# Shaping a nanobody against a plant profilin

The target is profilin, a small actin-binding protein, from the sedge Rhynchospora pubera.

Target sequence: MSWENYVQWSLIDPGLTSAAIVGHDGNLFAASQSFSYDKEEIQAILPGLEDPDTLMGKSISLGGTQYSIIKSDRAMVIGAAGSKGVCITKTTQAFIIGICDKPVGVGKCSAIVEKLANHLIEMGL

Starting nanobody (VHH): QLQLVESGGGLVQAGGSMRLSCAASRNIRYSLVGWHRQAPGKQRELVAKILFDSTKYADSVKGRFTISRDNTKNTVYLQMNSLKVEDTAVYYCAAWDPLRDREYWGQGTQVTVSS

This is the structural model for those sequences.
């Protein structure tokens, strides 16, 4: 799959537990084997990903895990579930979803996701 | 169609250096690009890969070879230092185009390392 290289090289290799890249309509572009893609879950969170201020004080569900939102703005959506974290950001064509767990925290997770996002945005992706 | 043209090969003495170039006919900044080589009578093997600023190398060339890219020239390089006779091969450039989900290959350039 064409986008699988971004997931493996730029998200998983640097330390994320699982990751995915989905189109703005929720269609899967690529995911790590460890990422549990669920179309209904993705569709349910899309309105909040398009308008991140609306997510503050709420939760999102991914892979059956419910993450409490701790930061949500147009730069990054960050959620937590115990030792797990999720970081989501938007590029020109996609959303990048990173999931971390000990020893990788949301700080490193957001940096990893942002680095790939900046590369893709620079290329119009 | 993406075209890749390798250049820079030739004859070099062991211990010497050489730089290979892979010129692309269009933008490859978001492509995974790799150098492969095939020695006489052997299977083609991966030498180095680059995606954005991330690189990976075969163990046999680590510390001696460096892959890099020049974004302004649509060109990927392989700097080869401390060359050994075992590095003698045809070197191929390959690039993955994510928009077309297709891998493209150049025709290869011969590198011959003499003792």
């Amino acid at each position: 799959m064409s986008w699988e290289n971004y997931v493996q090289w730029s998200l998983i290799d640097p330390g994320l537990t699982s990751a995915a890249i989905v189109g703005h309509d929720g269609n899967l572009f690529a995911a790590s084997q460890s990422f549990s893609y669920d179309k209904e879950e993705i569709q349910a969170i899309l309105p909040g990903l398009e308008d991140p201020d609306t997510l503050m004080g709420k939760s999102i569900s991914l892979g059956g895990t419910q993450y409490s939102i701790i930061k949500s703005d147009r730069a990054m959506v960050i959620g937590a579930a115990g030792s797990k974290g999720v970081c989501i950001t938007k590029t020109t064509q996609a959303f990048i979803i990173g999931i971390c767990d000990k020893p990788v925290g949301v700080g490193k997770c957001s940096a990893i996701v942002e680095k790939l996002a900046n590369h893709l945005i620079e290329m119009g992706l | 169609q993406l075209q890749l043209v390798e250049s820079g090969g030739g004859l070099v003495q062991a211990g010497g250096s050489m730089r290979l170039s892979c010129a692309a006919s269009r933008n490859i900044r978001y492509s995974l690009v790799g150098w492969h080589r095939q020695a006489p009578g052997k299977q083609r093997e991966l030498v180095a890969k680059i995606l954005f600023d991330s690189t990976k190398y075969a163990d046999s060339v680590k510390g001696r070879f460096t892959i890099s890219r020049d974004n302004t020239k649509n060109t990927v390089y392989l700097q080869m230092n401390s060359l050994k006779v075992e590095d003698t091969a045809v070197y191929y450039c390959a690039a993955w185009d994510p928009l077309r989900d297709r891998e493209y290959w150049g025709q290869g350039t011969q590198v011959t390392v003499s003792s």

The site spans profilin's two terminal helices. The first, just after M1 and S2, presents the aromatic residues W3, Y6 and W9, while the last carries H119, E122 and M123. The nanobody meets them with its three binding loops, CDR1, CDR2 and CDR3. Every substitution is in the nanobody, which is numbered sequentially rather than by an antibody scheme. All structures and effects on binding are a model's presumably reasonable estimates, not measurements.

## Contacts across the three loops

The binder is first altered by P98L, replacing a CDR3 proline that grazes target Y6. Its predicted grip is thereby loosened. No reliable bound arrangement emerges to explain why, and the starting design remains the running best.

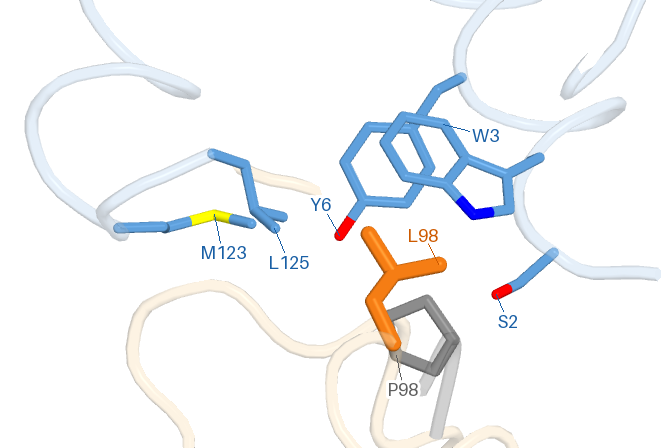
P98L with target S2, W3, Y6, M123 and L125; close-ups show the old side chain in gray, the new one in orange and target residues in blue. Here and below, any dashes link polar atoms that lie close in one sampled model; the description keeps to bonds found in a majority of the models.

T55 in CDR2 lies at the edge of target W9. When introduced into this binder, T55I improves predicted binding and is kept. The isoleucine hardly engages W9 either, but binder L99 now rests on target L125, so the benefit may be indirect.

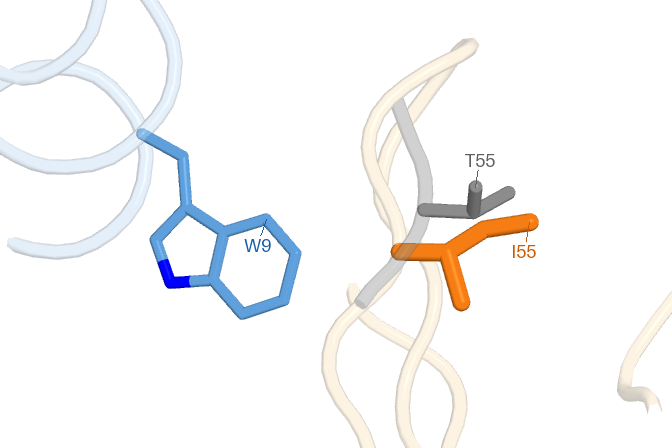
T55I beside target W9.

Y30H and F52V change two aromatic residues. Y30 lies against target E122 and M123 and makes a backbone hydrogen bond to Y6, while F52 contacts target Y6 and H119. Against the running best, this design's computed binding is judged far worse. It has no dependable pose; lost aromatic surface may be responsible, but neither substitution can be singled out.

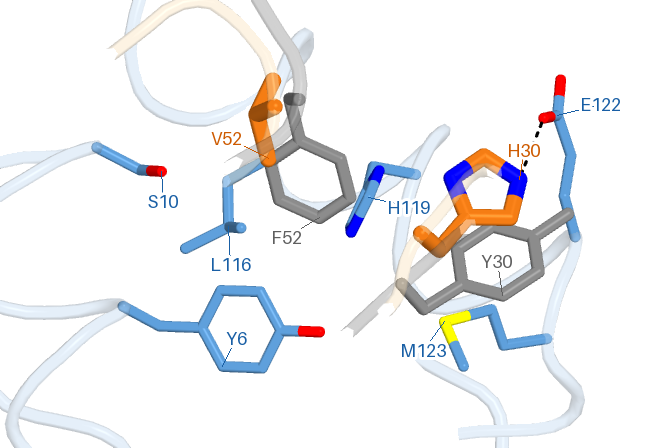
Y30H and F52V with target Y6, H119, E122 and M123.

W96F shrinks a CDR3 ring that covers target S2, W3 and Y6. The predicted strength of binding grows, making this the running best. Phenylalanine keeps those partners and adds target M1, which binder L32 also reaches. Binder D101 leaves target S2, but P98 gains packing and a backbone hydrogen bond with target W3. The smaller ring probably lets the loop settle closer.

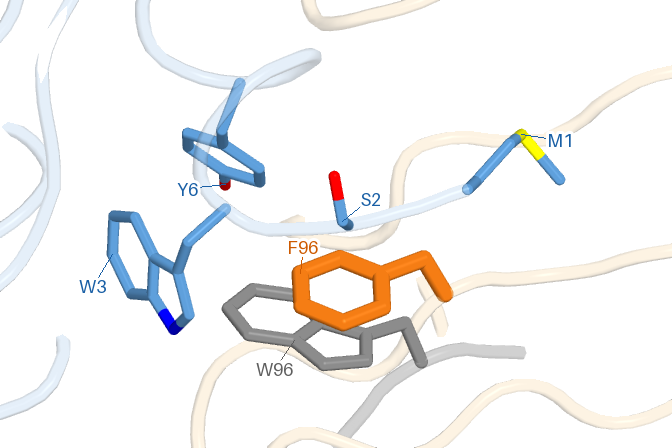
W96F among target M1, S2, W3 and Y6.

The binder is next altered by S54M and A94G, at residues that only brush target W9 and M1, respectively. Its modelled grip stays about as it was, and the pair is not kept. Methionine reaches target S10, while glycine remains marginal to M1. The effects may be small or may cancel.

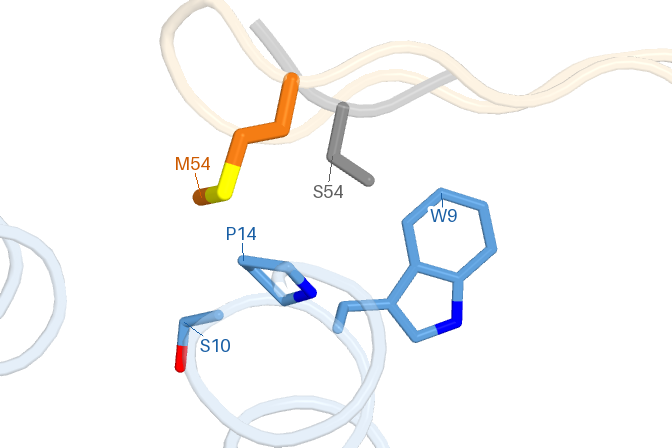
S54M near target W9, S10 and P14.

## CDR3 between the helices

P98L is now applied to a proline that contacts target W3, Y6 and M123 and makes the backbone hydrogen bond to W3. Here it greatly impairs predicted binding. The design cannot be placed with confidence. Proline restricts the backbone, so it plausibly holds CDR3 in a shape that leucine does not maintain.

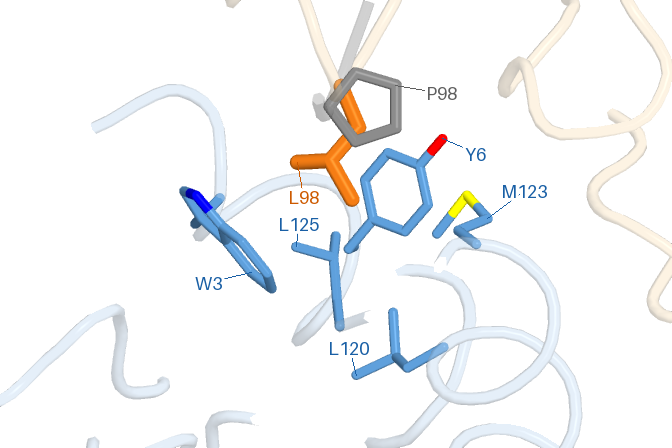
P98L with target W3, Y6, L120, M123 and L125.

L99R replaces a leucine lying on target M123 and L125, and D101G removes a side chain resting on target W3. Compared with the running best, the pair is predicted to bind worse. Arginine retains only M123, and glycine scarcely meets W3. Binder P98 loses its hydrogen bond, and binder K56 its salt bridge to target D13. The nanobody may have shifted in response to either substitution.

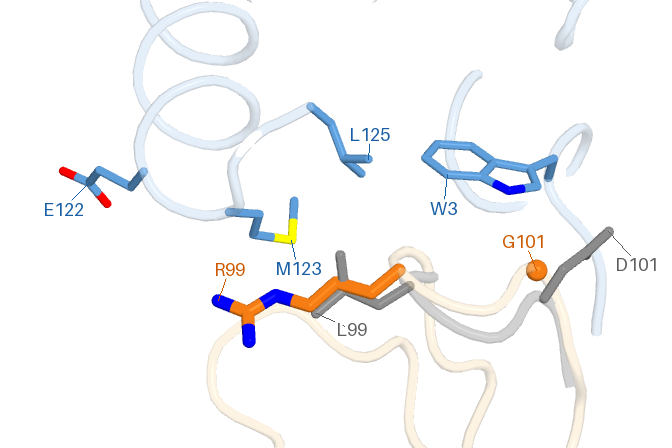
L99R and D101G with target W3, E122, M123 and L125.

## Around target Y6 and W9

The next design combines S31P, at a CDR1 serine with no stable target partner, and S54M, at the serine bordering target W9. Its computed binding strength grows, and both are carried forward. Proline sits on target Y6 and M123, and methionine on W9 and S10. Binder L32, K49 and F52 gain target Y6, M1 and L116, respectively. Binder R29 loses its salt bridge to target E122, and Y30 releases target E122 and Y6. Nonpolar packing appears to outweigh the lost polar bonds, though this design cannot divide the credit.

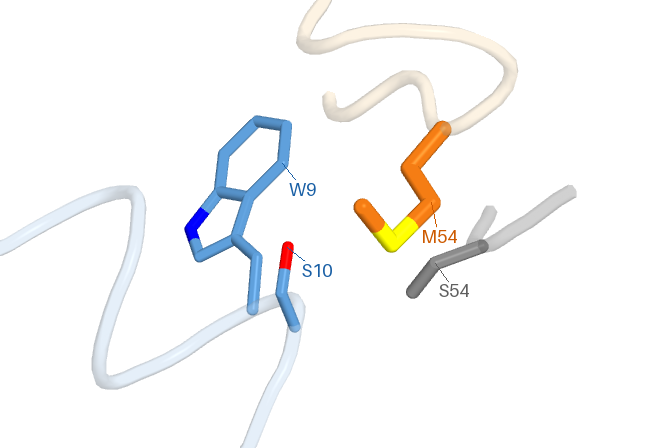
S54M beside target W9 and S10.

The binder is altered by P31M and F52L, replacing the proline on target Y6 and M123 and the ring on target Y6, L116 and H119. Its expected grip is greatly loosened. No convincing complex forms in the prediction. Both replacements are hydrophobic, which suggests that shape matters at one or both positions.

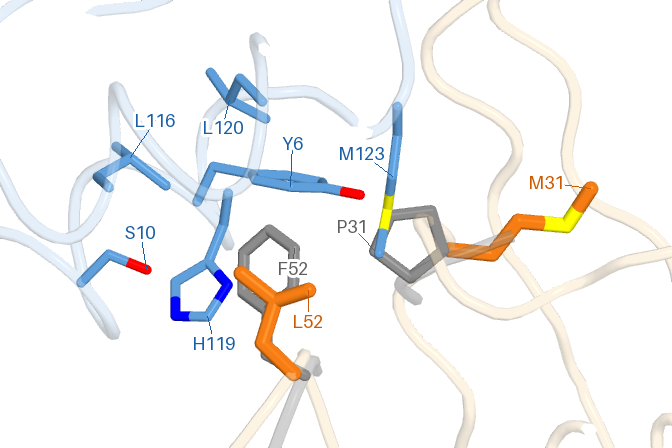
P31M and F52L with target Y6, L116, H119 and M123.

At the rim of the site, binder L99 leans on target L125. Introducing L99T has essentially no effect on predicted binding, and leucine stays. Threonine makes only glancing contact with L125, so that packing seems dispensable.

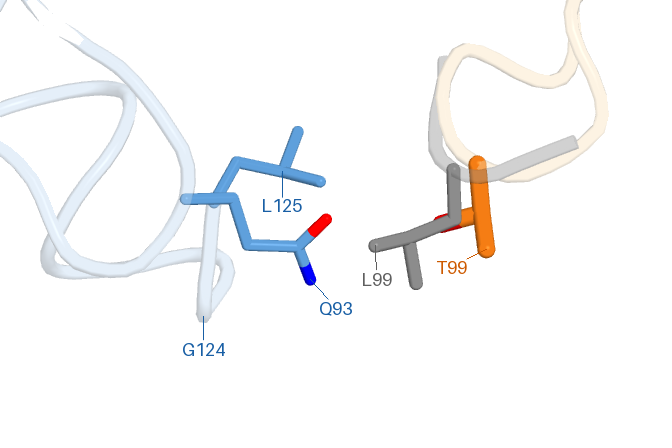
L99T near target Q93, G124 and L125.

D53Q changes a CDR2 residue that skims target K115, while F96W restores tryptophan where phenylalanine covers target M1, S2, W3 and Y6. Against the running best, modelled binding is judged far worse. Glutamine finds no lasting partner and tryptophan loses M1, although binder F52 gains target M123. This agrees with the earlier preference for F96, but D53Q may share the cost.

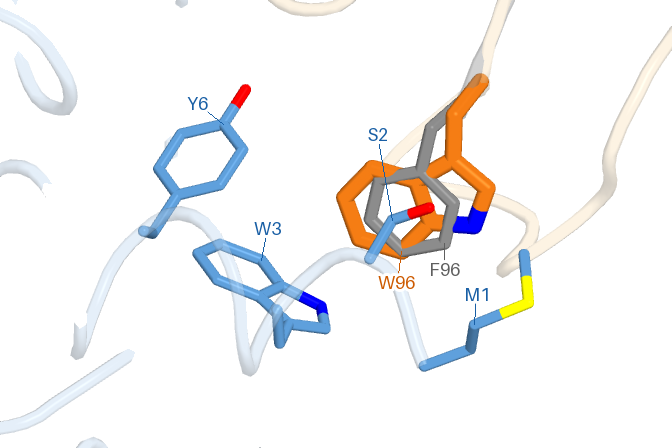
F96W among target M1, S2, W3 and Y6.

L32V shortens a CDR1 side chain that touches target M1, N5 and Y6. The predicted strength of binding shrinks sharply. Valine keeps all three partners, but binder P31 leaves target Y6 and M123, and binder P98 loses its hydrogen bond. Binder Y30 instead hydrogen bonds to target Y6 and E122. The shorter, beta-branched residue probably changes how CDR1 sits.

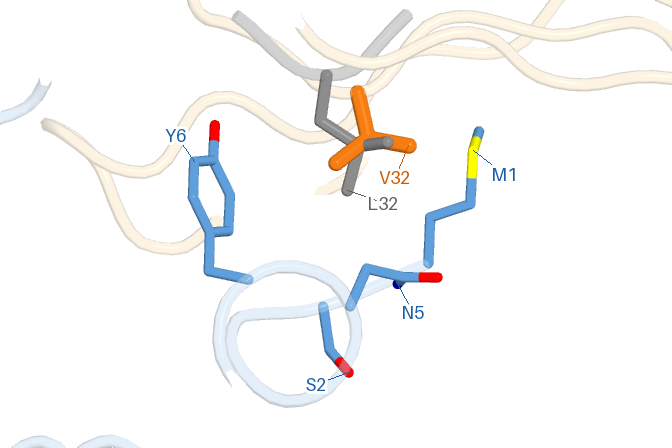
L32V with target M1, S2, N5 and Y6.

The binder is altered by L51K and P98I. L51 lies against target Y6 and W9, and P98 against target W3, Y6 and L125. The predicted grip becomes much weaker, with no trustworthy pose. Burying a charge among aromatic rings could be costly, as could losing proline's rigidity.

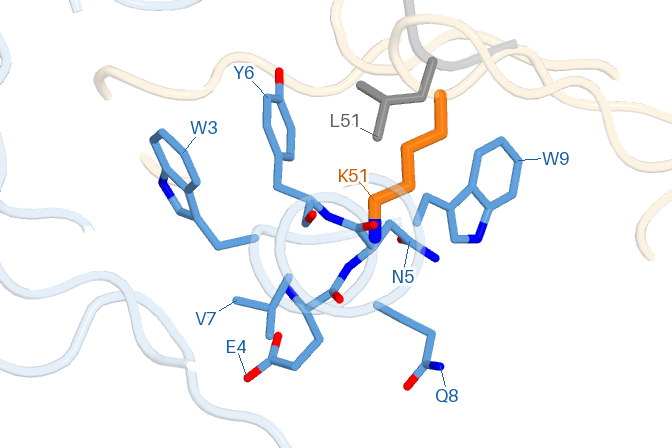
L51K, laid onto the earlier design's pose, with target residues W3 through W9.

P31Q changes only the proline on target Y6 and M123. In this binder it impairs computed binding. Glutamine barely reaches Y6 and binder L32 loses that ring, while binder Y30 again bonds to target Y6 and E122. Proline itself therefore seems to support the CDR1 packing.

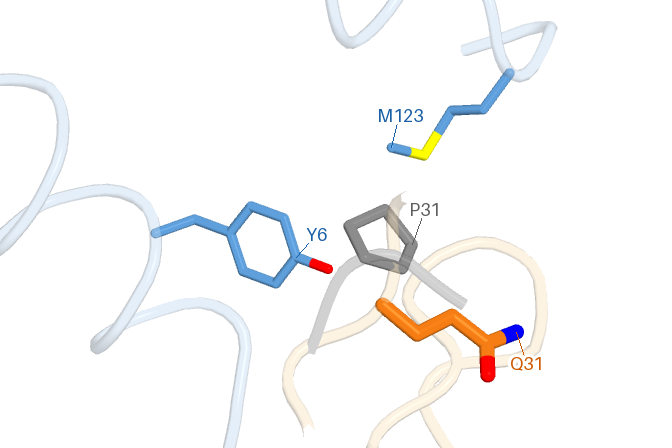
P31Q beside target Y6 and M123.

M54G removes the side chain spanning target W9 and S10. Set against the running best, it is predicted to bind worse. Glycine retains just a trace of contact with W9, suggesting that methionine's reach along the helix is useful.

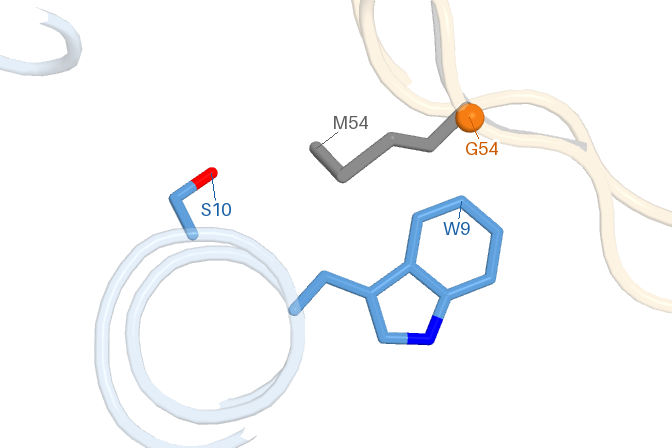
M54G beside target W9 and S10.

## Near the target's chain ends

A94G and L99N change an alanine at the fringe of target M1 and the leucine on target L125. Expected binding strength grows, and this design becomes the running best. Asparagine hydrogen bonds to target Q93. Glycine still hardly touches M1, but W105 in the binder's framework now packs there. Either new contact may help, as neither substitution is tested alone.

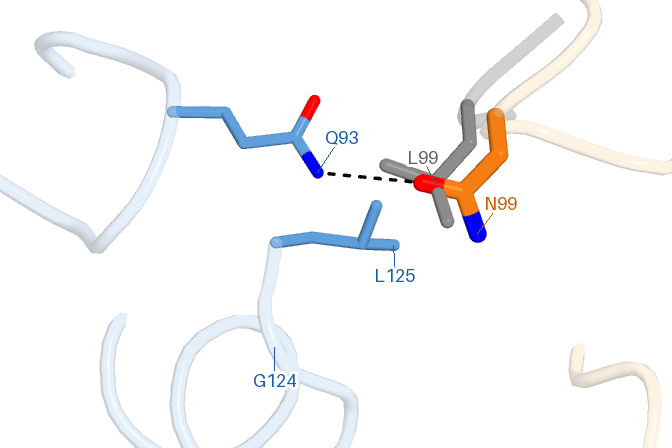
L99N near target Q93, G124 and L125.

The binder is altered by P31A, at the contact with target Y6 and M123, and F96I, at the contact with target M1, S2, W3 and Y6. Its modelled grip is severely loosened, and its placement becomes uncertain. Losing proline's constraint, the flat aromatic face, or both may be the cause.

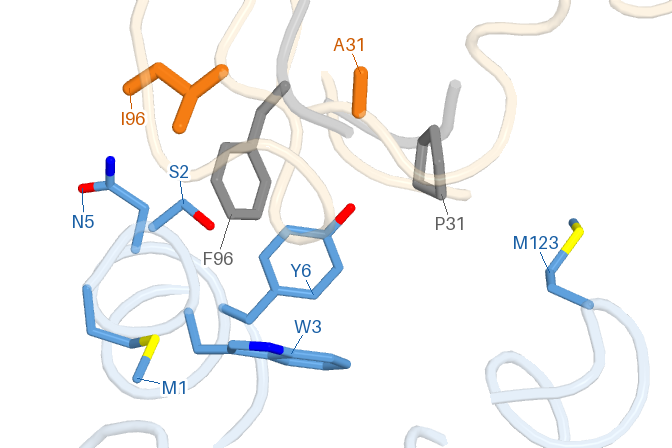
P31A and F96I with target M1, S2, W3, Y6 and M123.

P31I replaces the same proline, and K49S shortens a CDR2 lysine lying on target M1 and W9. Together they greatly impair predicted binding. Isoleucine only grazes target Y6, and serine keeps W9 but loses M1. Binder L32 and N99 lose target Y6 and Q93, respectively, while binder Y30 bonds to target Y6 and E122. The resemblance to P31Q suggests a similar CDR1 shift, to which K49S may add its own penalty.

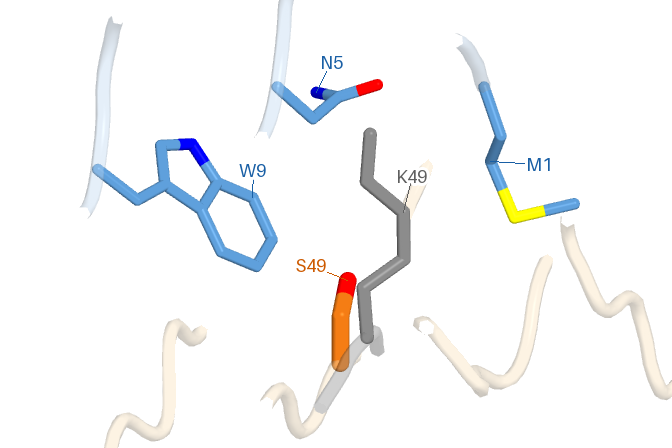
K49S near target M1, N5 and W9.

## The whole interface

The best design carries S31P, S54M, T55I, A94G, W96F and L99N. It is predicted to bind far better than the start, with a confidently modelled interface.

Final sequence: QLQLVESGGGLVQAGGSMRLSCAASRNIRYPLVGWHRQAPGKQRELVAKILFDMIKYADSVKGRFTISRDNTKNTVYLQMNSLKVEDTAVYYCGAFDPNRDREYWGQGTQVTVSS

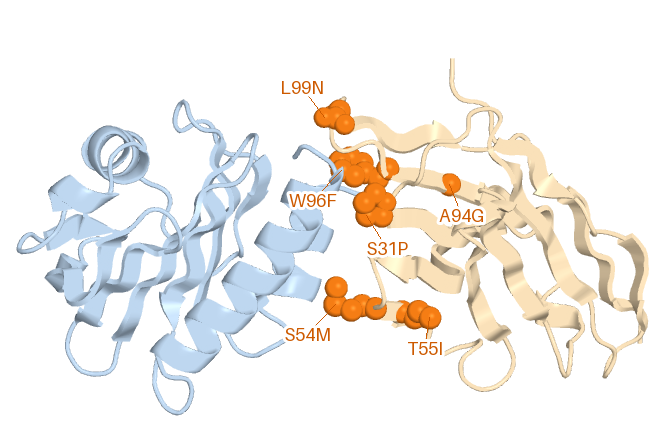
The final complex, with profilin in pale blue, the nanobody in pale orange and side chains that differ from the start as orange spheres.

The predictions favor closely fitted nonpolar side chains over profilin's aromatic helix. Binder P31, L32, L51, F52 and F96 surround target Y6, while binder K49, L51, M54 and K56 cover target W9. Phenylalanine suits position 96 better than tryptophan, and joins binder L32, K49, E103 and W105 around target M1. Prolines are preferred at 31 and 98, probably for loop shape, and isoleucine at 55 helps despite little direct contact. Polar links complete the interface, from binder K56 to target D13, N99 to target Q93, and E103 to the backbone of target M1.

The predictions disfavor replacing either proline or shortening binder L32 or M54. Paired substitutions also caution, less conclusively, against a charge at 51 or the loss of an aromatic ring at 52 or 96. Above all, they favor keeping CDR1 packed on target Y6 and M123 over trading that packing for hydrogen bonds from binder Y30.